Interviewer: What surface does this binder cover?

Designer: A patch of the peptide methionine sulfoxide reductase MsrB, mostly loops, where aromatic side chains lie among charged ones. All structures and outcomes here come from computational predictions, not measurements.

Interviewer: The target sequence is: MTDAADPPPLPANPLTLSDEDWRARLDPLAYEVLRRRGTERAFTGEYWNEKRPGLYRCRGCGAPLFDAAAKYESGTGWPSFWQPVDPAAIHLKEDRTLWMRRTEVLCARCGGHLGHVFDDGPEPTGKRYCLNSAALRLEPADPNEGGGASVTAPRTEG

The starting minibinder, 88 residues long, is: QEKAKLNPDNLKKLEKALKKYKKEKDTPKGVKFRRQAMKTLVKLEEEAEAMGNKKSLALVKLIQEFIQDSSQPVDPALFLLRELRRNQ

Modelled complex:
């Protein structure tokens, strides 16, 4: 046993973890977002302008949530996606404040708060999943598989 | 530091961006004005936090919440901006 302060391995069902367990496992900003429903400041998160291909996993439990192929620039200063990897990867919940109604997006596996979804997103879904970078961890694609060159036909006439 | 006020140039930039956003909300230009408003709000947020001004910080964050959703009307954000300016 090392004297590293790593938390114990994640249990099969992360819903069994207490708030204290999550506080011990997560850095403070990730804890504030995932477990206390905080929001990181716009344009300051790790991923708001991230363009690398790969898979965004829940920073709390590691579940796959969003593919970078669904990521787009929304102009809001938060990472934005037009769909999750699988509808079952997330849970949607009404979030009402004194001033407005929003739809909260939660990780379906651990219940961690990710952000909100709006109806102002692009085709094909019309949805904008507006998430906190602190709730996500990008697993970059192998550079040889997707990051080295565009295979789309980027040239247009003219 | 003395009771610093939010930078008036940033307040003017925010007002201009919000009014343009309201005018162009349902056009492609609206995206750019909304982005400009969001960026200006971040500067104001940083200023309010550095000052320790909880009222201004809360108002800046609330304006941000209204404009981040482009399906919402802009008028509440403009009202809140007037309140923010009154608190300077």

Each step edits the incumbent, the best design so far. Binder Met38, in helix 2, rests against target Phe43, Thr76 and Trp78. Is Met38→Phe predicted to at least match the incumbent?

Designer: It matches it, without replacing it. The ring touches the same residues, so extra bulk apparently adds little.

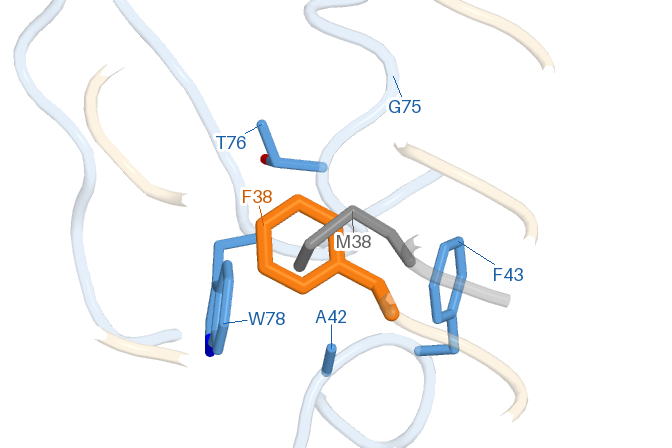
Met38→Phe near target Phe43, Thr76 and Trp78, with the old side chain gray, the new one orange and the target blue. Here and below, any dashes link polar atoms that lie close in one sampled model; the discussion ignores those that don't recur across predictions.

Interviewer: Binder Gln64, in helix 3, has no lasting target contact. Does Gln64→Leu tighten or loosen predicted binding?

Designer: Seemingly neither, so Gln64 stays. Leucine reaches target Trp78 and binder Phe79 meets target Trp99, without evident benefit.

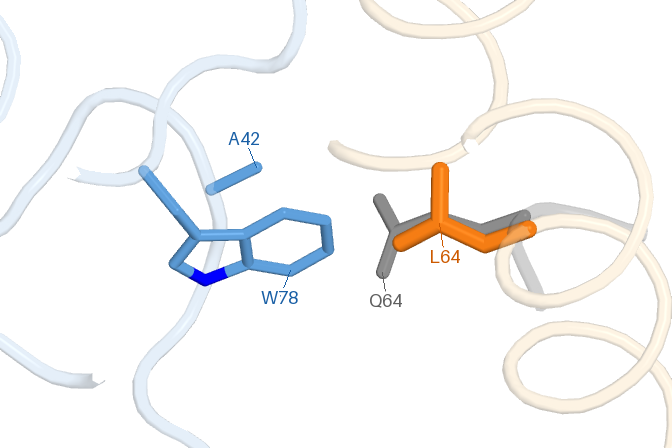
Gln64→Leu with target Ala42 and Trp78.

Interviewer: Binder Ala58, in helix 3, also lacks a steady contact. Is Ala58→Glu beneficial, detrimental or neutral?

Designer: Beneficial in the model, and it joins the incumbent. Glutamate makes no steady contact either, but binder Arg34 gains a hydrogen bond to target Ser74's backbone and packs against Thr76, while binder Arg35 forms a backbone hydrogen bond with target Gly75. The effect is probably indirect.

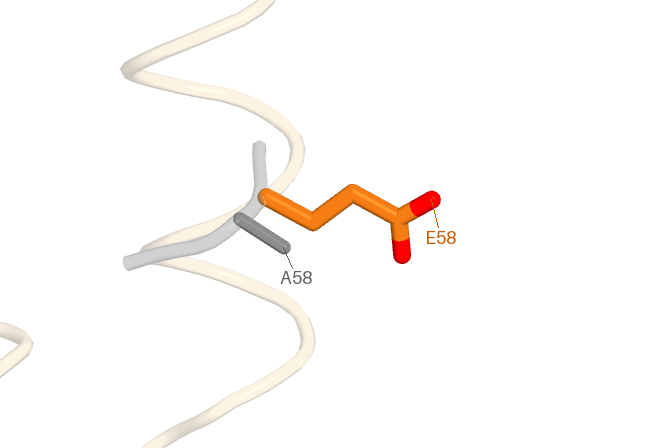
Ala58→Glu, with no target residue near enough to draw.

Interviewer: Binder Phe66, in helix 3, lies against target Trp99 and Met100. Does Phe66→Tyr help or harm?

Designer: It harms predicted binding. Tyrosine keeps Met100 but trades packing on Trp99 for a hydrogen bond to its backbone. Nonpolar contact seems worth more here.

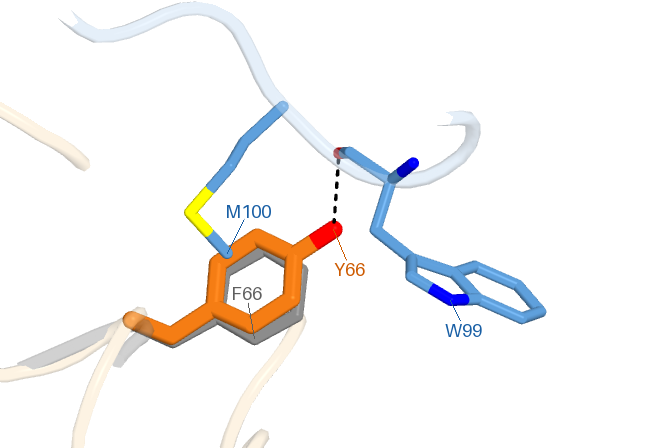
Phe66→Tyr with target Trp99 and Met100.

Interviewer: Binder Glu46, in helix 2, salt-bridges target Arg41. Gln68, in helix 3, touches target Trp78 and Phe118, and loop residue Ser70 hydrogen-bonds target Asp120. Does Glu46→Gln/Gln68→Val/Ser70→His gain or lose affinity?

Designer: It is predicted to lose affinity. The salt bridge and Phe118 contact go, and histidine keeps the backbone hydrogen bond to Asp120 but not serine's additional bond. Blame can't be assigned to one edit.

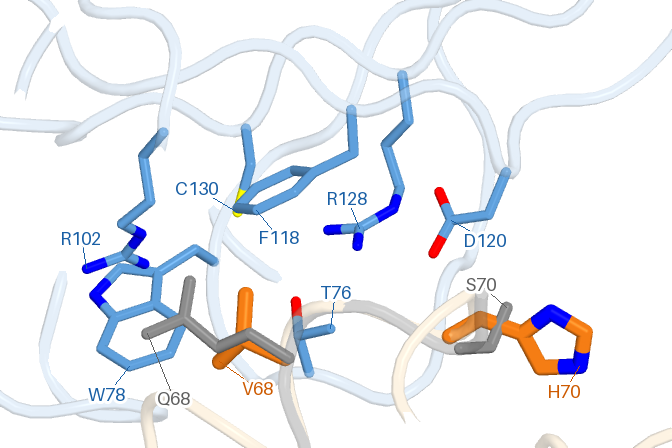
Gln68→Val and Ser70→His with target Trp78, Phe118, Asp120 and Arg128.

Interviewer: In helix 2, binder Arg34 pairs with target Asp120 and Glu45 with target Arg41, while Ser70 also holds Asp120. Does Arg34→Asp/Glu45→Asn/Ser70→Lys bind more tightly or loosely?

Designer: Far more loosely, by prediction, and the model can't place the binder reliably. Removing salt bridges and setting an acid near Asp120 could both contribute.

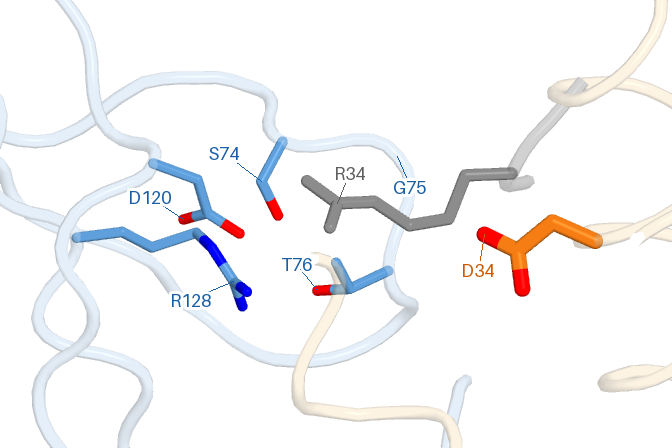
Arg34→Asp with target Ser74, Thr76, Asp120 and Arg128.

Interviewer: In helix 3, binder Lys61 has no steady contact and Glu65 touches target Met100. Does Lys61→His/Glu65→Ala measure up to the incumbent?

Designer: No, the prediction falls far short. Histidine finds no partner and alanine still touches Met100, but binder Arg34 loses target Thr76 and Arg35 loses its backbone bond to target Gly75. The local contacts don't explain the drop.

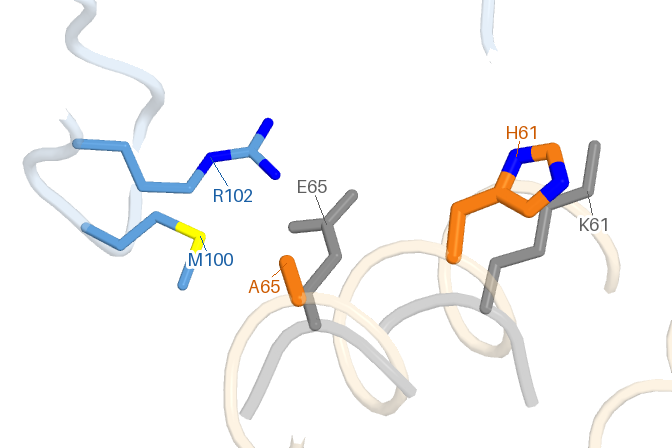
Lys61→His and Glu65→Ala with target Met100 and Arg102.

Interviewer: Binder Met38 sits by target Phe43, while Glu46 and Glu49, along the same helix, salt-bridge target Arg41. Does Met38→Phe/Glu46→Arg/Glu49→Ile tighten or loosen binding?

Designer: It loosens predicted binding greatly. Arg46 brings positive charge beside Arg41, and Ile49 only grazes it. Contacts shift elsewhere too, with binder Arg34 leaving target Ser74 and Thr76. Since Met38→Phe alone is neutral, the charge changes are the likelier cause.

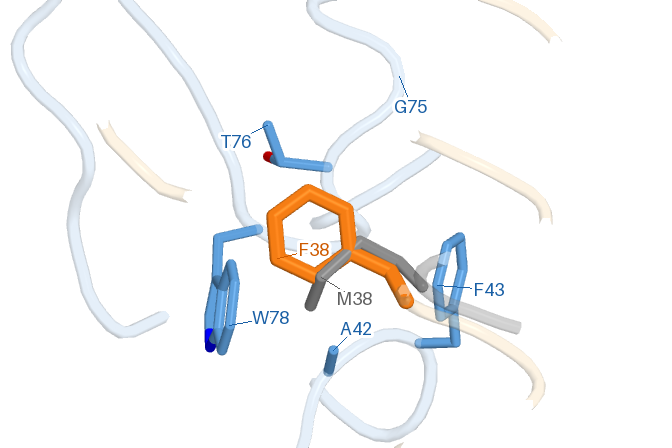
Met38→Phe with target Phe43, Thr76 and Trp78.

Interviewer: Binder Glu65 touches target Met100. How would you label Glu65→Ala alone?

Designer: Detrimental in the model, though less so than with Lys61→His. Alanine keeps Met100 and binder Gln68 gains a hydrogen bond to target Arg102, but Arg34 again loses target Thr76. A subtle shift in seating may be responsible.

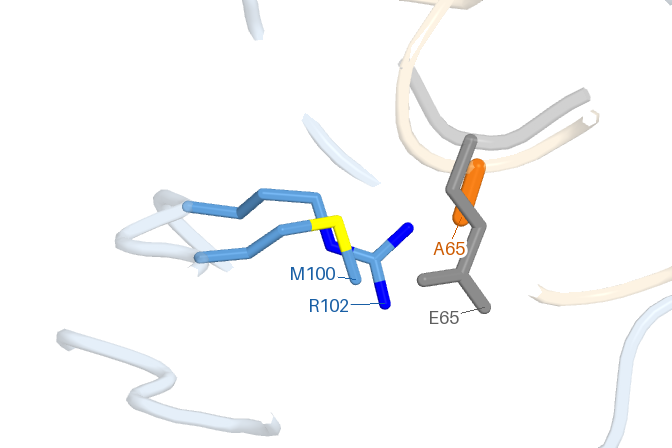
Glu65→Ala with target Met100 and Arg102.

Interviewer: Binder Glu46 pairs with target Arg41. Gln68 touches target Trp78 and Phe118, with a backbone hydrogen bond to Arg128. Does Glu46→Ile/Gln68→Val help or harm?

Designer: It helps predicted binding, and both edits carry forward. Isoleucine packs against Arg41 without a salt bridge, valine keeps glutamine's contacts, and binder Arg34 reaches target Gly75. Nonpolar side chains may suit the aromatic rings and arginine's hydrocarbon stem, though neither edit is isolated.

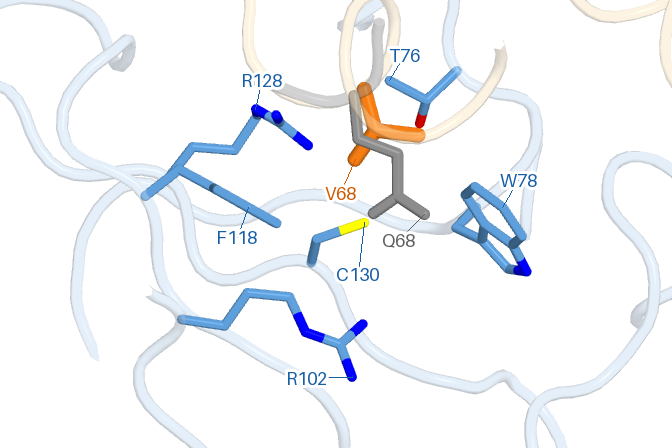
Gln68→Val with target Trp78, Phe118 and Arg128.

Interviewer: Binder Arg35, in helix 2, touches target Phe43 and Gly75 and salt-bridges Glu73, while Glu45 pairs with target Arg41. Is affinity gained or lost with Arg35→Tyr/Glu45→Arg?

Designer: Lost, the model says. Tyrosine keeps Phe43 and the backbone bond to Gly75, but both salt bridges vanish, and Arg45 probably repels Arg41.

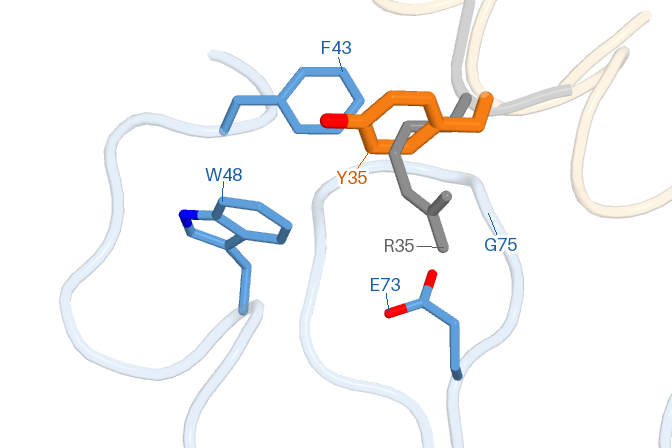
Arg35→Tyr with target Phe43, Glu73 and Gly75.

Interviewer: Binder Met38 contacts target Phe43, Thr76 and Trp78, and loop residue Asp69 touches target Phe118 near Asp120. Is Met38→Gln/Asp69→Asn tighter or looser?

Designer: Its predicted binding is about equal, so the incumbent stays. Glutamine gives up Trp78 but hydrogen-bonds Thr76's backbone. Asparagine keeps Phe118 and removes a like-charge pairing. Gains and losses may cancel.

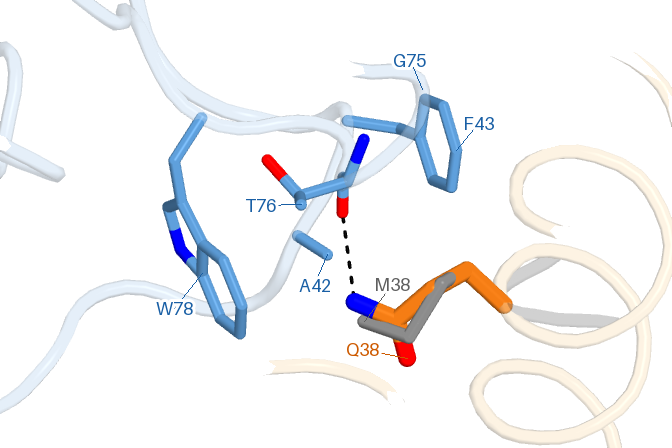
Met38→Gln with target Phe43, Thr76 and Trp78.

Interviewer: Binder Arg35 still salt-bridges target Glu73. Does Arg35→His reach the incumbent's level?

Designer: Yes, it draws level in the model, and arginine stays. Histidine loses the bridge but keeps the Phe43 and Gly75 contacts, backbone bond included, suggesting that the bridge is dispensable.

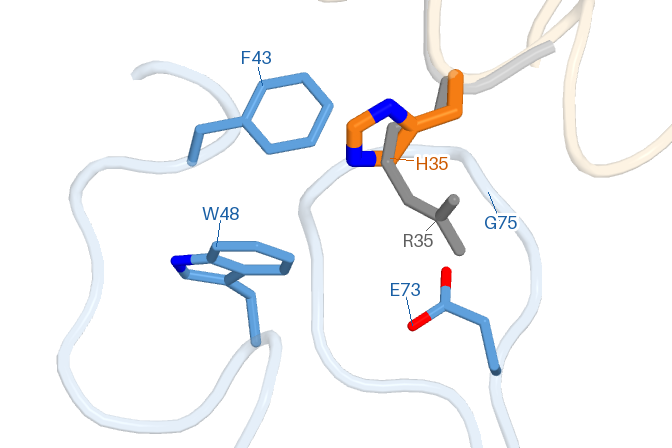
Arg35→His with target Phe43, Glu73 and Gly75.

Interviewer: Binder Leu62, in helix 3, and Leu80, in helix 4, have no steady contact in the incumbent, while Gln64 now touches target Trp78. Does Leu62→Gly/Gln64→Met/Leu80→Val tighten or loosen binding?

Designer: It tightens predicted binding, and this becomes the incumbent. Gly62 brushes target Trp99, and binder Val80 and Leu59 pack against it. Binder Glu58 reaches target Leu98, and Glu65 hydrogen-bonds target Thr97. Meanwhile Met64 and Val68 leave Trp78, and Phe66 leaves Met100. Smaller side chains may make room for Trp99, but the edits share the credit.

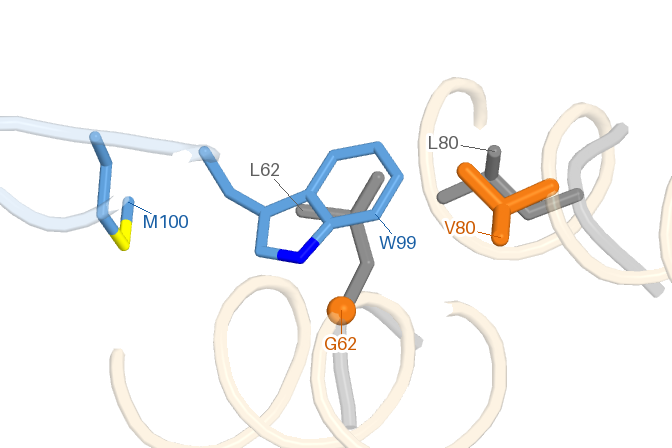
Leu62→Gly and Leu80→Val with target Trp99 and Met100.

Interviewer: Binder Arg35 holds target Glu73, Phe43 and Gly75, while Glu65 touches target Thr97 and Trp99. Which label fits Arg35→Gln/Glu65→Asp?

Designer: Detrimental, as predicted. Glutamine loses the salt bridge and the Gly75 backbone bond. The shorter aspartate keeps the Thr97 hydrogen bond but swaps Trp99 for Met100. Either edit could be responsible.

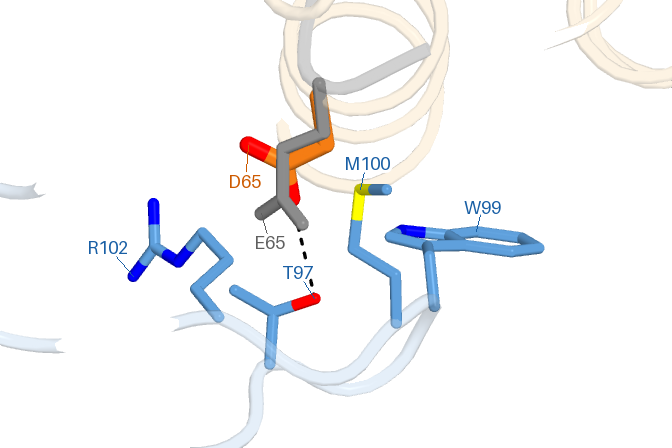
Glu65→Asp with target Thr97, Trp99 and Met100.

Interviewer: Binder Glu65 hydrogen-bonds target Thr97, and Ile67, in the same helix, has no steady contact. Does Glu65→Ala/Ile67→Val help or harm?

Designer: Neither, in the model, so it isn't adopted. Alanine trades Thr97 and Trp99 for Met100, and Val67 makes no lasting contact. Binder Arg34 regains target Gly75 and Val68 regains Trp78, perhaps compensating. Alanine's earlier cost seems to depend on context.

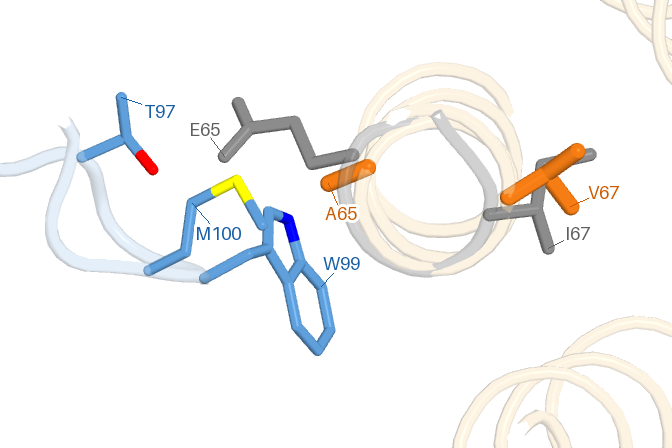
Glu65→Ala and Ile67→Val with target Thr97, Trp99 and Met100.

Interviewer: Which design is best overall?

Designer: The one carrying Glu46→Ile/Ala58→Glu/Leu62→Gly/Gln64→Met/Gln68→Val/Leu80→Val, with a confidently modelled interface and far better predicted binding than the start: QEKAKLNPDNLKKLEKALKKYKKEKDTPKGVKFRRQAMKTLVKLEIEAEAMGNKKSLELVKGIMEFIVDSSQPVDPALFVLRELRRNQ

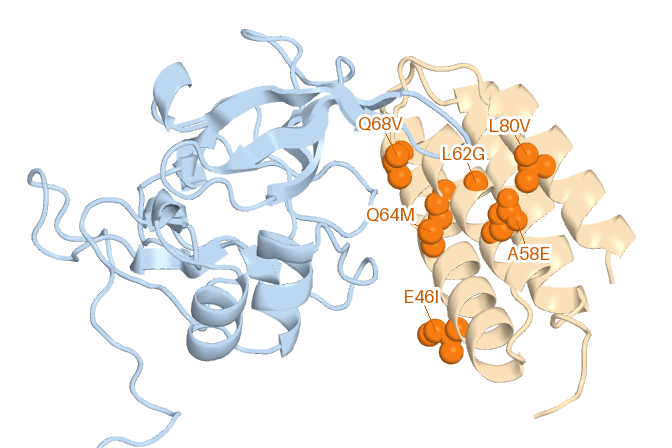
The final complex, target pale blue and binder pale orange, with changed side chains as orange spheres.

Interviewer: What does this target want from a binder?

Designer: The predictions favor acids at binder positions 45 and 49 and nonpolar packing at 46, all facing target Arg41. They favor keeping Arg34 and Ser70 by target Asp120, and arginine or histidine at 35, with its backbone bond to target Gly75. Binder Met38, Lys39 and Val42 cover target Phe43, with some latitude at 38, and Val68 meets target Phe118 and Arg128.

Around target Trp99, they favor binder Leu59 and Phe66, with small residues at 62 and 80. Glutamate is favored at 58 and is the safer choice at 65. They disfavor tyrosine at 66 and, judging from combined edits, positive charges facing Arg41 or an acid at 34.